The nanobody covered a patch of strands and neighboring loops on an Ig-like domain-containing protein from Protacanthopterygii, a surface that mixed methionine, tryptophan and small aliphatic side chains with a few charged ones. All structures and effects described here were computed rather than measured, with each outcome resting on how a predicted interface scored.

Target sequence: MMRVLYLLLLCETSVQLQCDKTVIQANVGSGFSLLCQYQTNRYLFSKKYWCRGESRSTCVILMDSDHLTNRELRHRSQIIDAQRRGLFIIMTDLKLEDTGVYWVGIDKIHADIMTSINLIVTFVAVSKPMVWPLSSMGDTCWGQPVTVHCASAKGTSVQYTWYQSTQPQDIQFQSSADLHLHCGIVEEDSQYYCSASNDVSSQHSGMVSVQVLKPSEEDCIYRFAMEGKC

Starting nanobody: EVQLAESGGGLVEPGGSLRLSCAASGRTSNILFMGWGRQAPGKQRELVATIGIGDSIYYVDSVKGRFTISRDNAKNTVYLQMNSLKPEDTAVYYCNAVVPINGNFAKRSWGQGTQVTVSS

The predicted pose of the binder on its target:
């Protein structure tokens, strides 16, 4: 009796609106896509909305399926009613202040159908950036012109700058995740490192040493060393 | 070794969308980054988007605002949502994984590629 009633209660919880997440964790500057399913045979033409508030009664509508209602989020959010394929809520370029309680709702004459979503947006410090060549995967020591890519595995909104190591002060060489070592760019033996930074942190990569074996604008040869390699 | 399996390529009209998927298998515990590169006919392969294990994300400028990289850690899978596609996006798209050689340097492995064609 009790076990059958318990199973019947679980089966009778016919979900009229169910989303694939109830908690969304995301980093500053990233985004999310939330997919919700609803009973299309009942609510195909009902207005759907995305609102923010601690409770159902305090929820302020940000977006709905008919037209935009919040000017501040117009460029960063989208609601797409794809019917049988589901209801998509998309936000991009997330900010710390976006952290809070949200609701996906379906407008009804009586009580709206609503389900809550907890959005948590965090700022993350950079990790020590790693470097690797893009064009010559088999031989990192010798070569034709290569591009060396720099990336931090952790960090929100990371910016990258390559520096040439010099005395008395290092020189900003390229403001990019990529160090472009094309023929004609490097005329003398030199050393470079990548700085990864965001608003809360900064770290730099290991040293990339470049030896100019054959200077040329078209047929140069660089010898390429990274600490512990070659 | 890491094996990479791409899917989701195809033919689409300008302004359309595609979602690419890449599943990693084998020795996946050492992967620091996964991402996508592309190679158009007669051009060099370029990096398109990269995501680190700590969710640090990189996009090449030509796709910012149109493409979104994401991953599912439980499935060792990365996705590239490509929106507002242009004829210039036509290329073979390659999944890649980046593993450390040591504490400062890494190397990259590529998948077999999936064709994306954007034509009217």
């Amino acid at each position: 009796m009790m076990r059958v009633l318990y199973l019947l209660l679980l089966c009778e919880t016919s979900v009229q609106l169910q989303c694939d997440k109830t908690v969304i964790q995301a980093n500053v500057g990233s985004g999310f896509s939330l997919l919700c399913q609803y009973q299309t045979n009942r609510y195909l033409f009902s207005k759907k909305y995305w609102c923010r508030g601690e409770s159902r009664s305090t929820c302020v509508i940000l977006m709905d399926s008919d037209h935009l209602t919040n000017r501040e989020l117009r460029h960063r959010s989208q609601i797409i009613d794809a019917q049988r394929r589901g209801l998509f809520i998309i936000m991009t370029d997330l900010k710390l202040e976006d952290t809070g309680v949200y609701w996906v709702g379906i407008d009804k004459i009586h009580a709206d159908i609503m389900t809550s979503i907890n959005l948590i947006v965090t700022f993350v410090a950079v990790s020590k950036p790693m470097v690797w060549p893009l064009s010559s995967m088999g031989d990192t020591c010798w070569g034709q012109p290569v591009t060396v890519h720099c990336a931090s595995a952790k960090g929100t909104s990371v910016q990258y700058t390559w520096y040439q190591s010099t005395q008395p002060q290092d020189i900003q060489f390229q403001s990019s995740a990529d160090l472009h070592l094309h023929c004609g760019i490097v005329e003398e033996d030199s050393q470079y490192y990548c700085s990864a930074s965001n608003d809360v942190s900064s770290q730099h990569s290991g040293m990339v040493s470049v030896q100019v074996l054959k200077p040329s604008e078209e047929d140069c040869i660089y010898r390429f060393a990274m600490e512990g390699k070659c | 070794e890491v094996q990479l399996a791409e899917s989701g390529g195809g033919l689409v009209e300008p302004g359309g969308s595609l979602r690419l998927s890449c599943a990693a298998s084998g020795r996946t515990s050492n992967i620091l980054f996964m991402g996508w590169g592309r190679q158009a006919p007669g051009k060099q392969r370029e990096l398109v988007a990269t995501i680190g294990i700590g969710d640090s994300i990189y996009y090449v400028d030509s796709v910012k605002g149109r493409f979104t990289i994401s991953r599912d850690n439980a499935k060792n899978t990365v996705y590239l949502q490509m929106n507002s596609l242009k004829p210039e996006d036509t290329a073979v798209y390659y999944c890649n994984a980046v593993v450390p050689i040591n504490g400062n340097f890494a190397k990259r492995s590529w998948g077999q590629g999936t064709q994306v064609t954007v034509s009217s």

Every substitution was in the binder, whose residues are numbered sequentially along the chain. Each mutant was compared with the parent sequence, meaning the best design up to that point.

## Mutant 1: F105Y

F105, in CDR3, lay against target V131, M226 and E227. With tyrosine there, predicted binding was reduced. The complex could not be modelled reliably, but the added hydroxyl may have been costly to bury beside valine and methionine.

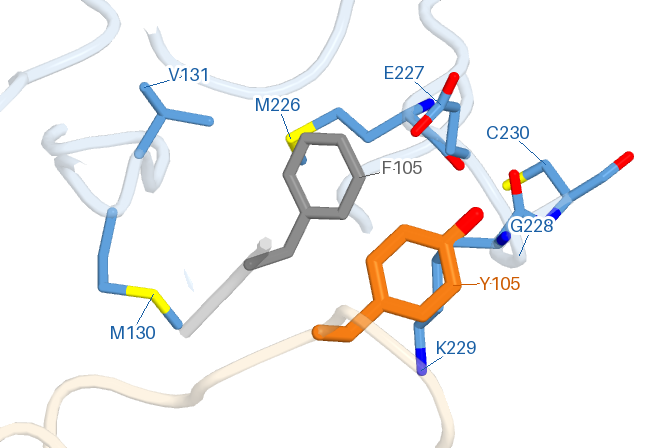
F105Y overlaid on the parent pose, with the old side chain gray, the new one orange and target residues, including V131, M226 and E227, blue. These views use one predicted model apiece and draw its polar contacts as dashes; only those that persist from model to model count as bonds in the text.

## Mutant 2: G54D

The backbone of G54, in CDR2, was hydrogen-bonded to that of target A153. The aspartate mutant scored below the parent sequence, and its placement was uncertain. Glycine allows close approaches and unusual backbone angles, either of which this loop may have needed.

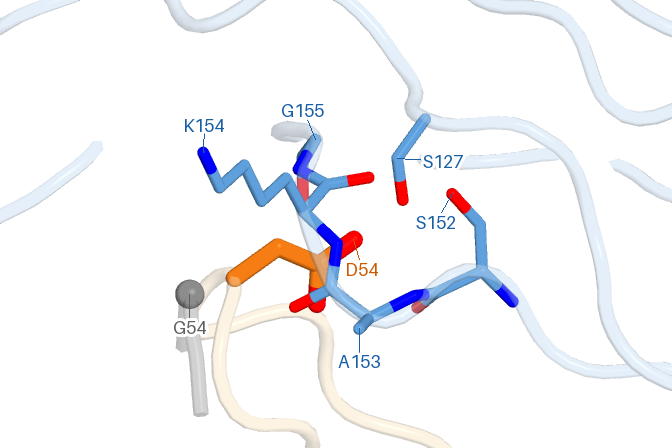
G54D superimposed on the parent pose near target S152, A153 and K154.

## Mutant 3: L32F

This substitution put an aromatic ring in CDR1, where L32 touched target M130. Computed binding went down. No dependable arrangement emerged, so a poor fit of the larger, flatter side chain was only a guess.

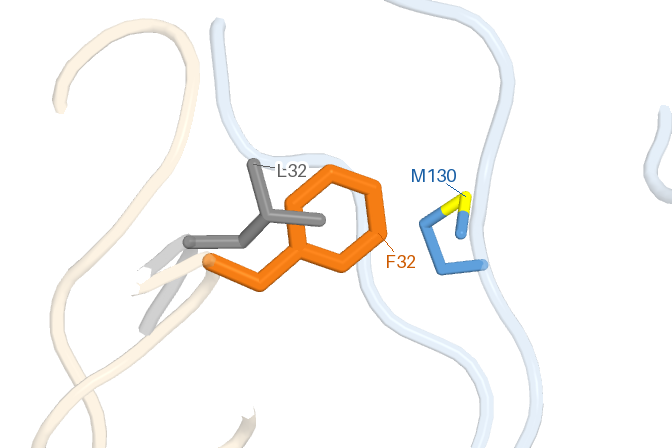
L32F laid onto the parent pose beside target M130.

## Mutant 4: S56N+N104Y

S56, in CDR2, hydrogen-bonded to the target backbone at S152 and A153 and rested against A153 and K154. N104, in CDR3, touched target G206 and hydrogen-bonded to E227 and the V131 backbone. Replacing both reduced predicted binding and left the pose unresolved. Both new side chains were larger, but neither could be blamed individually.

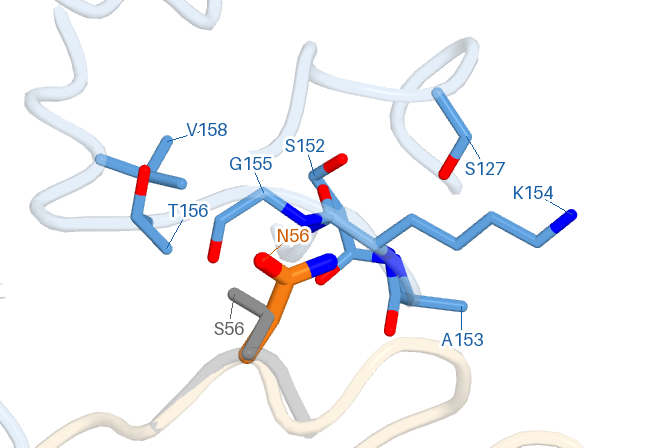
S56N overlaid on the parent pose near target S152, A153 and K154.

## Mutant 5: Y58F

Phenylalanine removed only the hydroxyl of Y58, a CDR2 residue lying against target H149 and A177. The mutant scored below the parent sequence, without a trustworthy pose. The tyrosine had shown no hydrogen bond to the target, so its contacts did not explain the loss.

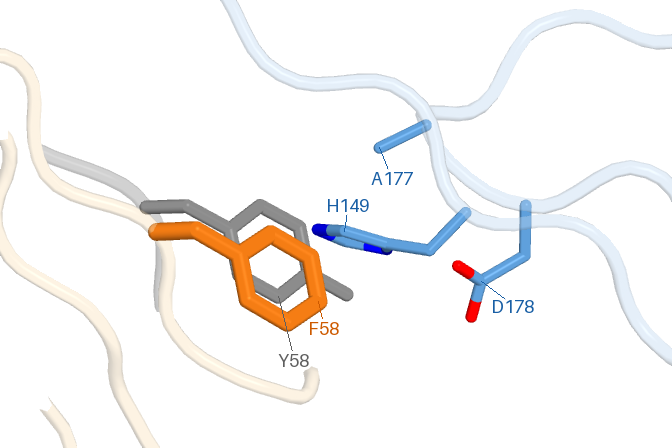
Y58F with target H149, A177 and D178.

## Mutant 6: F33R

F33, in CDR1, nestled among target M130, W132, A151, S152 and A153. Computed binding fell when arginine took its place. The new contacts could not be established, though a charged group probably suited this largely nonpolar patch less than a ring did.

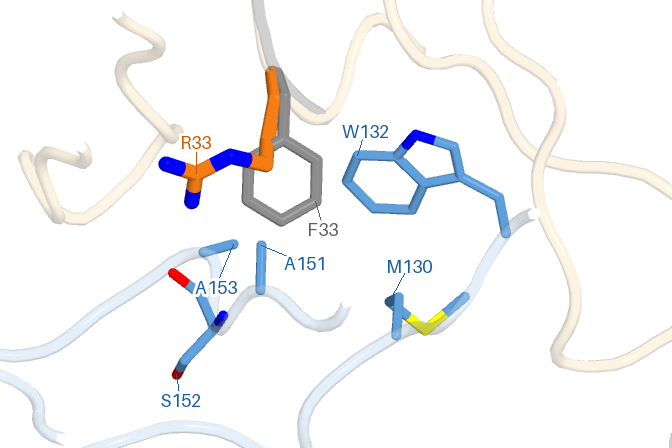
F33R superimposed on the parent pose among target M130, W132, A151, S152 and A153.

## Mutant 7: G52D+N104T

G52, in CDR2, only grazed target A153, while binder N104 met target V131, G206 and E227. Predicted binding was reduced for the pair, and the binder's position was uncertain. Crowding by aspartate or a lost asparagine hydrogen bond could each have contributed.

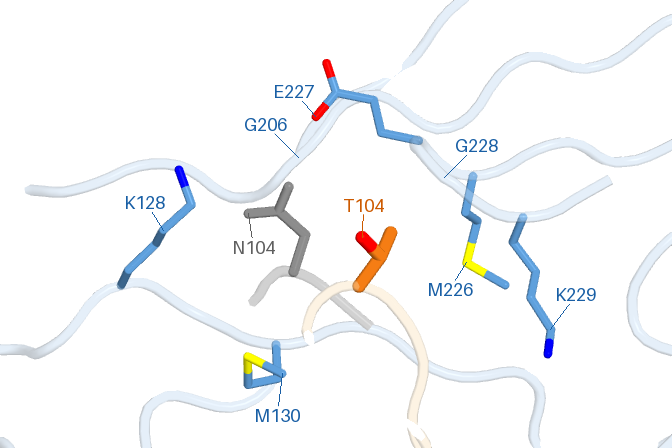
N104T laid onto the parent pose near target K128, G206 and E227.

## Mutant 8: N104D

Aspartate kept the shape of N104 but added a negative charge where the residue had touched target G206 and bonded to E227 and the V131 backbone. Predicted binding improved, and this mutant became the parent sequence.

D104 formed a salt bridge with target K128 and stayed against G206, although the V131 bond was not seen in this model. Binder L47 also gained contact with target L134, and binder F105 with target G206. The salt bridge and added packing plausibly outweighed repulsion from the nearby target E227.

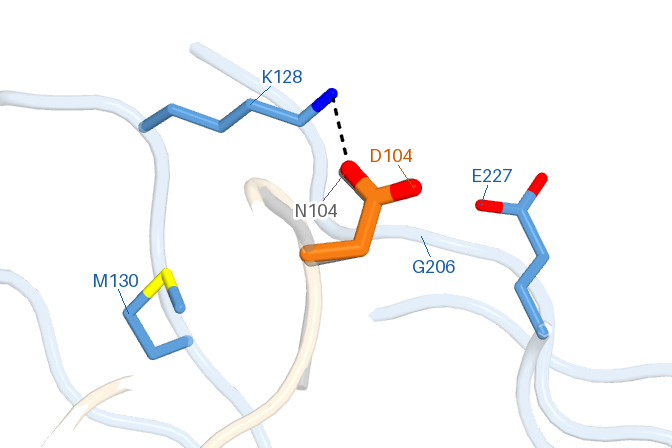
N104D with target K128, M130, G206 and E227.

## Mutant 9: G54S

Serine added a small side chain at G54, the backbone partner of target A153. The mutant scored far below the parent sequence and could not be placed with confidence. Since aspartate had also lost ground here, the position seemed to favor having no side chain at all.

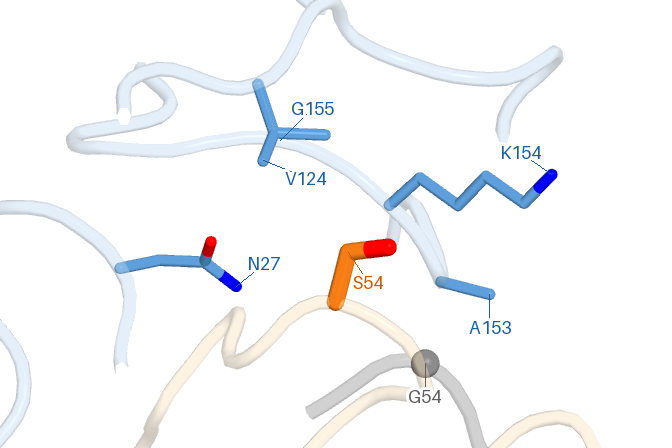
G54S near target A153, K154 and G155.

## Mutant 10: S56N+F105Y

S56 lay along target S152 to K154, and F105 now touched target V131, G206, M226 and E227. With both replaced, computed binding dropped sharply, and no reliable complex was obtained. F105Y had been unfavorable alone and probably contributed again, while the share due to S56N remained unknown.

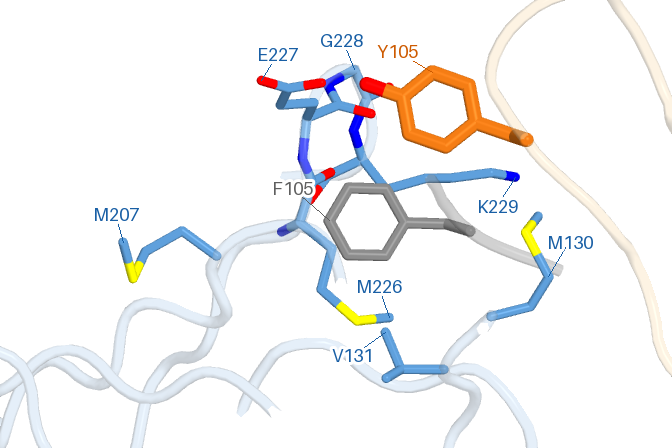
F105Y overlaid on the parent pose near target V131, M207, M226 and E227.

## Mutant 11: A106G+R108I

In CDR3, A106 touched target M130 and paired its backbone with that of V131. Binder R108 lay against target W132 and L134 and hydrogen-bonded to the P133 backbone. The double mutant scored far above the parent sequence, and both substitutions were carried forward.

G106 kept the backbone bond but gave up the M130 contact, while I108 retained the packing without the hydrogen bond. Binder D104 now also rested against target K128, and framework W110 bonded to the backbone of target L134. Isoleucine may have suited the nonpolar surface better than a charged residue, and glycine may have let the loop settle, but neither was tested alone.

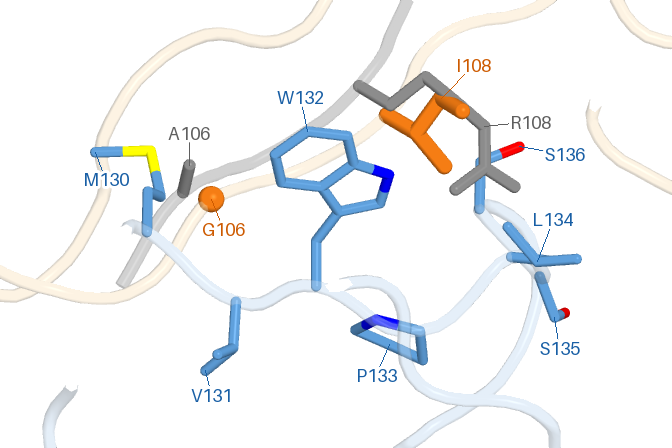
A106G+R108I along target M130, V131, W132, P133 and L134.

## Mutant 12: D55G+S56N

By now, D55 and S56 in CDR2 both made backbone hydrogen bonds to target A153, with S56 also engaging target S152 and K154. Changing the two together lowered computed binding. G55 only brushed A153, and N56 kept the S152 bond and K154 contact but lost its hold on A153. Disrupted backbone pairing was the likely cause, though either substitution could have produced it.

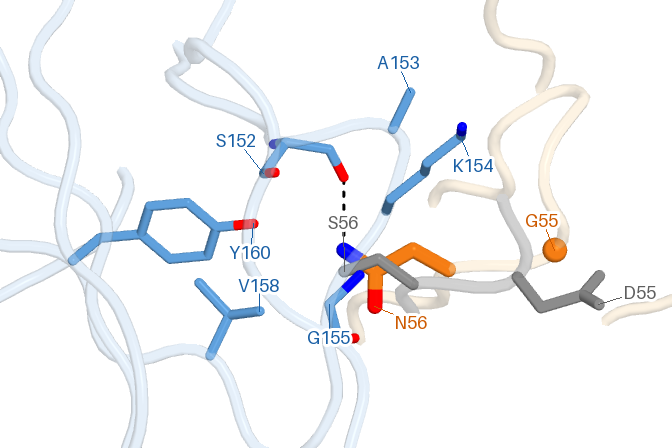
D55G+S56N beside target S152, A153 and K154.

## Mutant 13: G52S

Serine replaced G52, which had made only glancing contact with target A153. Predicted binding was essentially unchanged, so the parent sequence stayed. S52 pressed against A153 and hydrogen-bonded to its backbone, but binder G54 and S56 lost their backbone bonds to that same residue. The gains and losses apparently canceled.

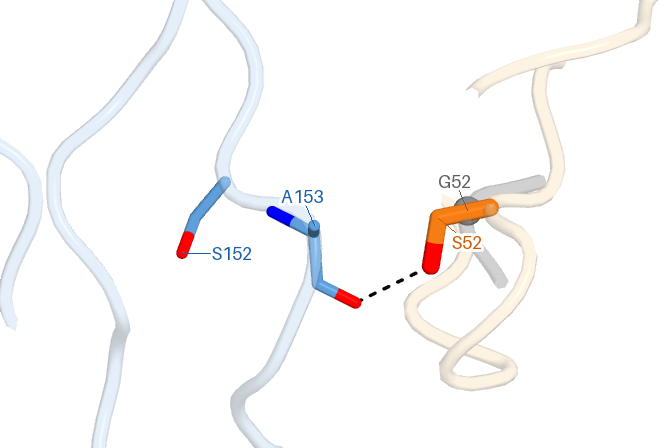
G52S with target S152 and A153.

## Mutant 14: Y58W+G106Y

Y58 rested against target H149 and A177, and G106 paired with the backbone of target V131. Enlarging both greatly reduced predicted binding.

The binder shifted on the target. W58 kept its neighbors and reached target Y160, while Y106 touched target M130 but lost the V131 bond. Binder D104 lost its packing and salt bridge with target K128, as well as a V131 backbone bond present in the parent sequence. The extra bulk may have pushed CDR3 out of register, although the two substitutions were not separated.

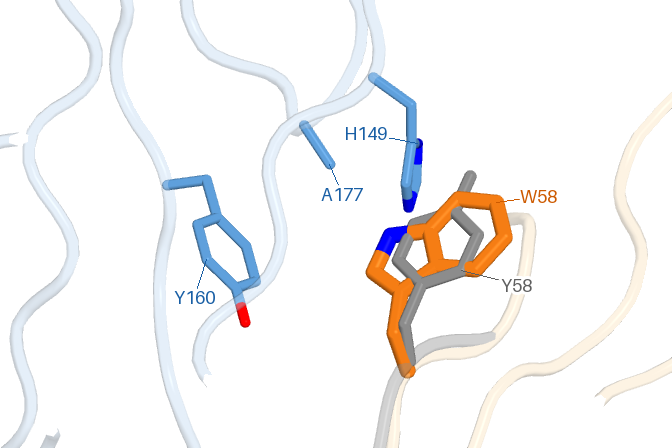
Y58W with target H149, Y160 and A177, with the parent binder laid onto the new pose.

## Mutant 15: S109R

S109, in CDR3, had no consistent contact with the target. The arginine mutant scored about level with the parent sequence and was not kept. R109 found no lasting partner either, which probably explained the lack of effect.

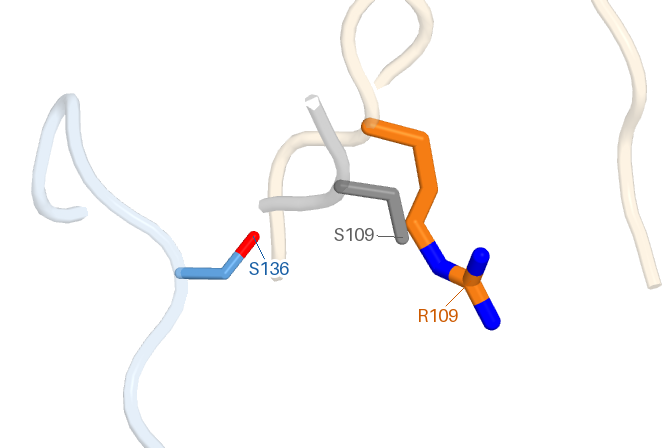
S109R with target S136.

## The resulting design

The best design was mutant 11, carrying N104D+A106G+R108I. It scored far above the starting nanobody, and its interface was predicted with moderate confidence.

Final sequence: EVQLAESGGGLVEPGGSLRLSCAASGRTSNILFMGWGRQAPGKQRELVATIGIGDSIYYVDSVKGRFTISRDNAKNTVYLQMNSLKPEDTAVYYCNAVVPINGDFGKISWGQGTQVTVSS

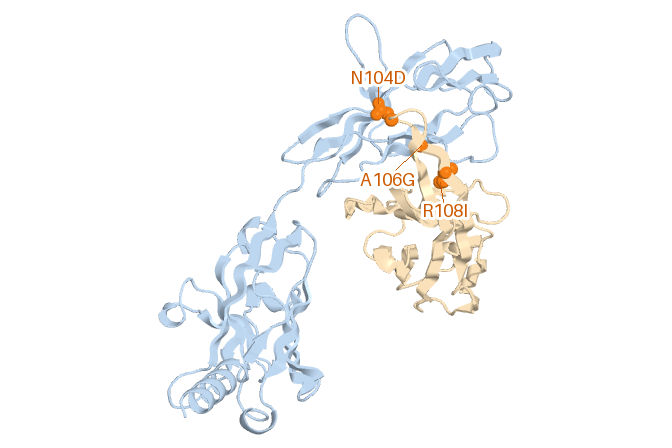
The whole final complex, with the target pale blue, the binder pale orange and side chains that differ from the start as orange spheres.

The predictions favored backbone pairing at two places on the target. At A153, that meant glycine at binder position 54, followed by D55 and S56. At V131, it meant binder D104, whose charge also engaged target K128, and a small residue at 106, where glycine did best in combination with I108.

Around those bonds, the favored design used nonpolar and aromatic side chains: binder L32 and F33 at target M130, binder F33, V98 and I108 around target W132, binder L47 and Y58 at target H149, and binder F105 against target V131 and M226. The predictions disfavored adding a side chain at binder position 54, placing arginine at 33, or enlarging 58 and 106 together. Even the conservative substitutions L32F, Y58F and F105Y lowered computed binding, so the original side chains were preferred there.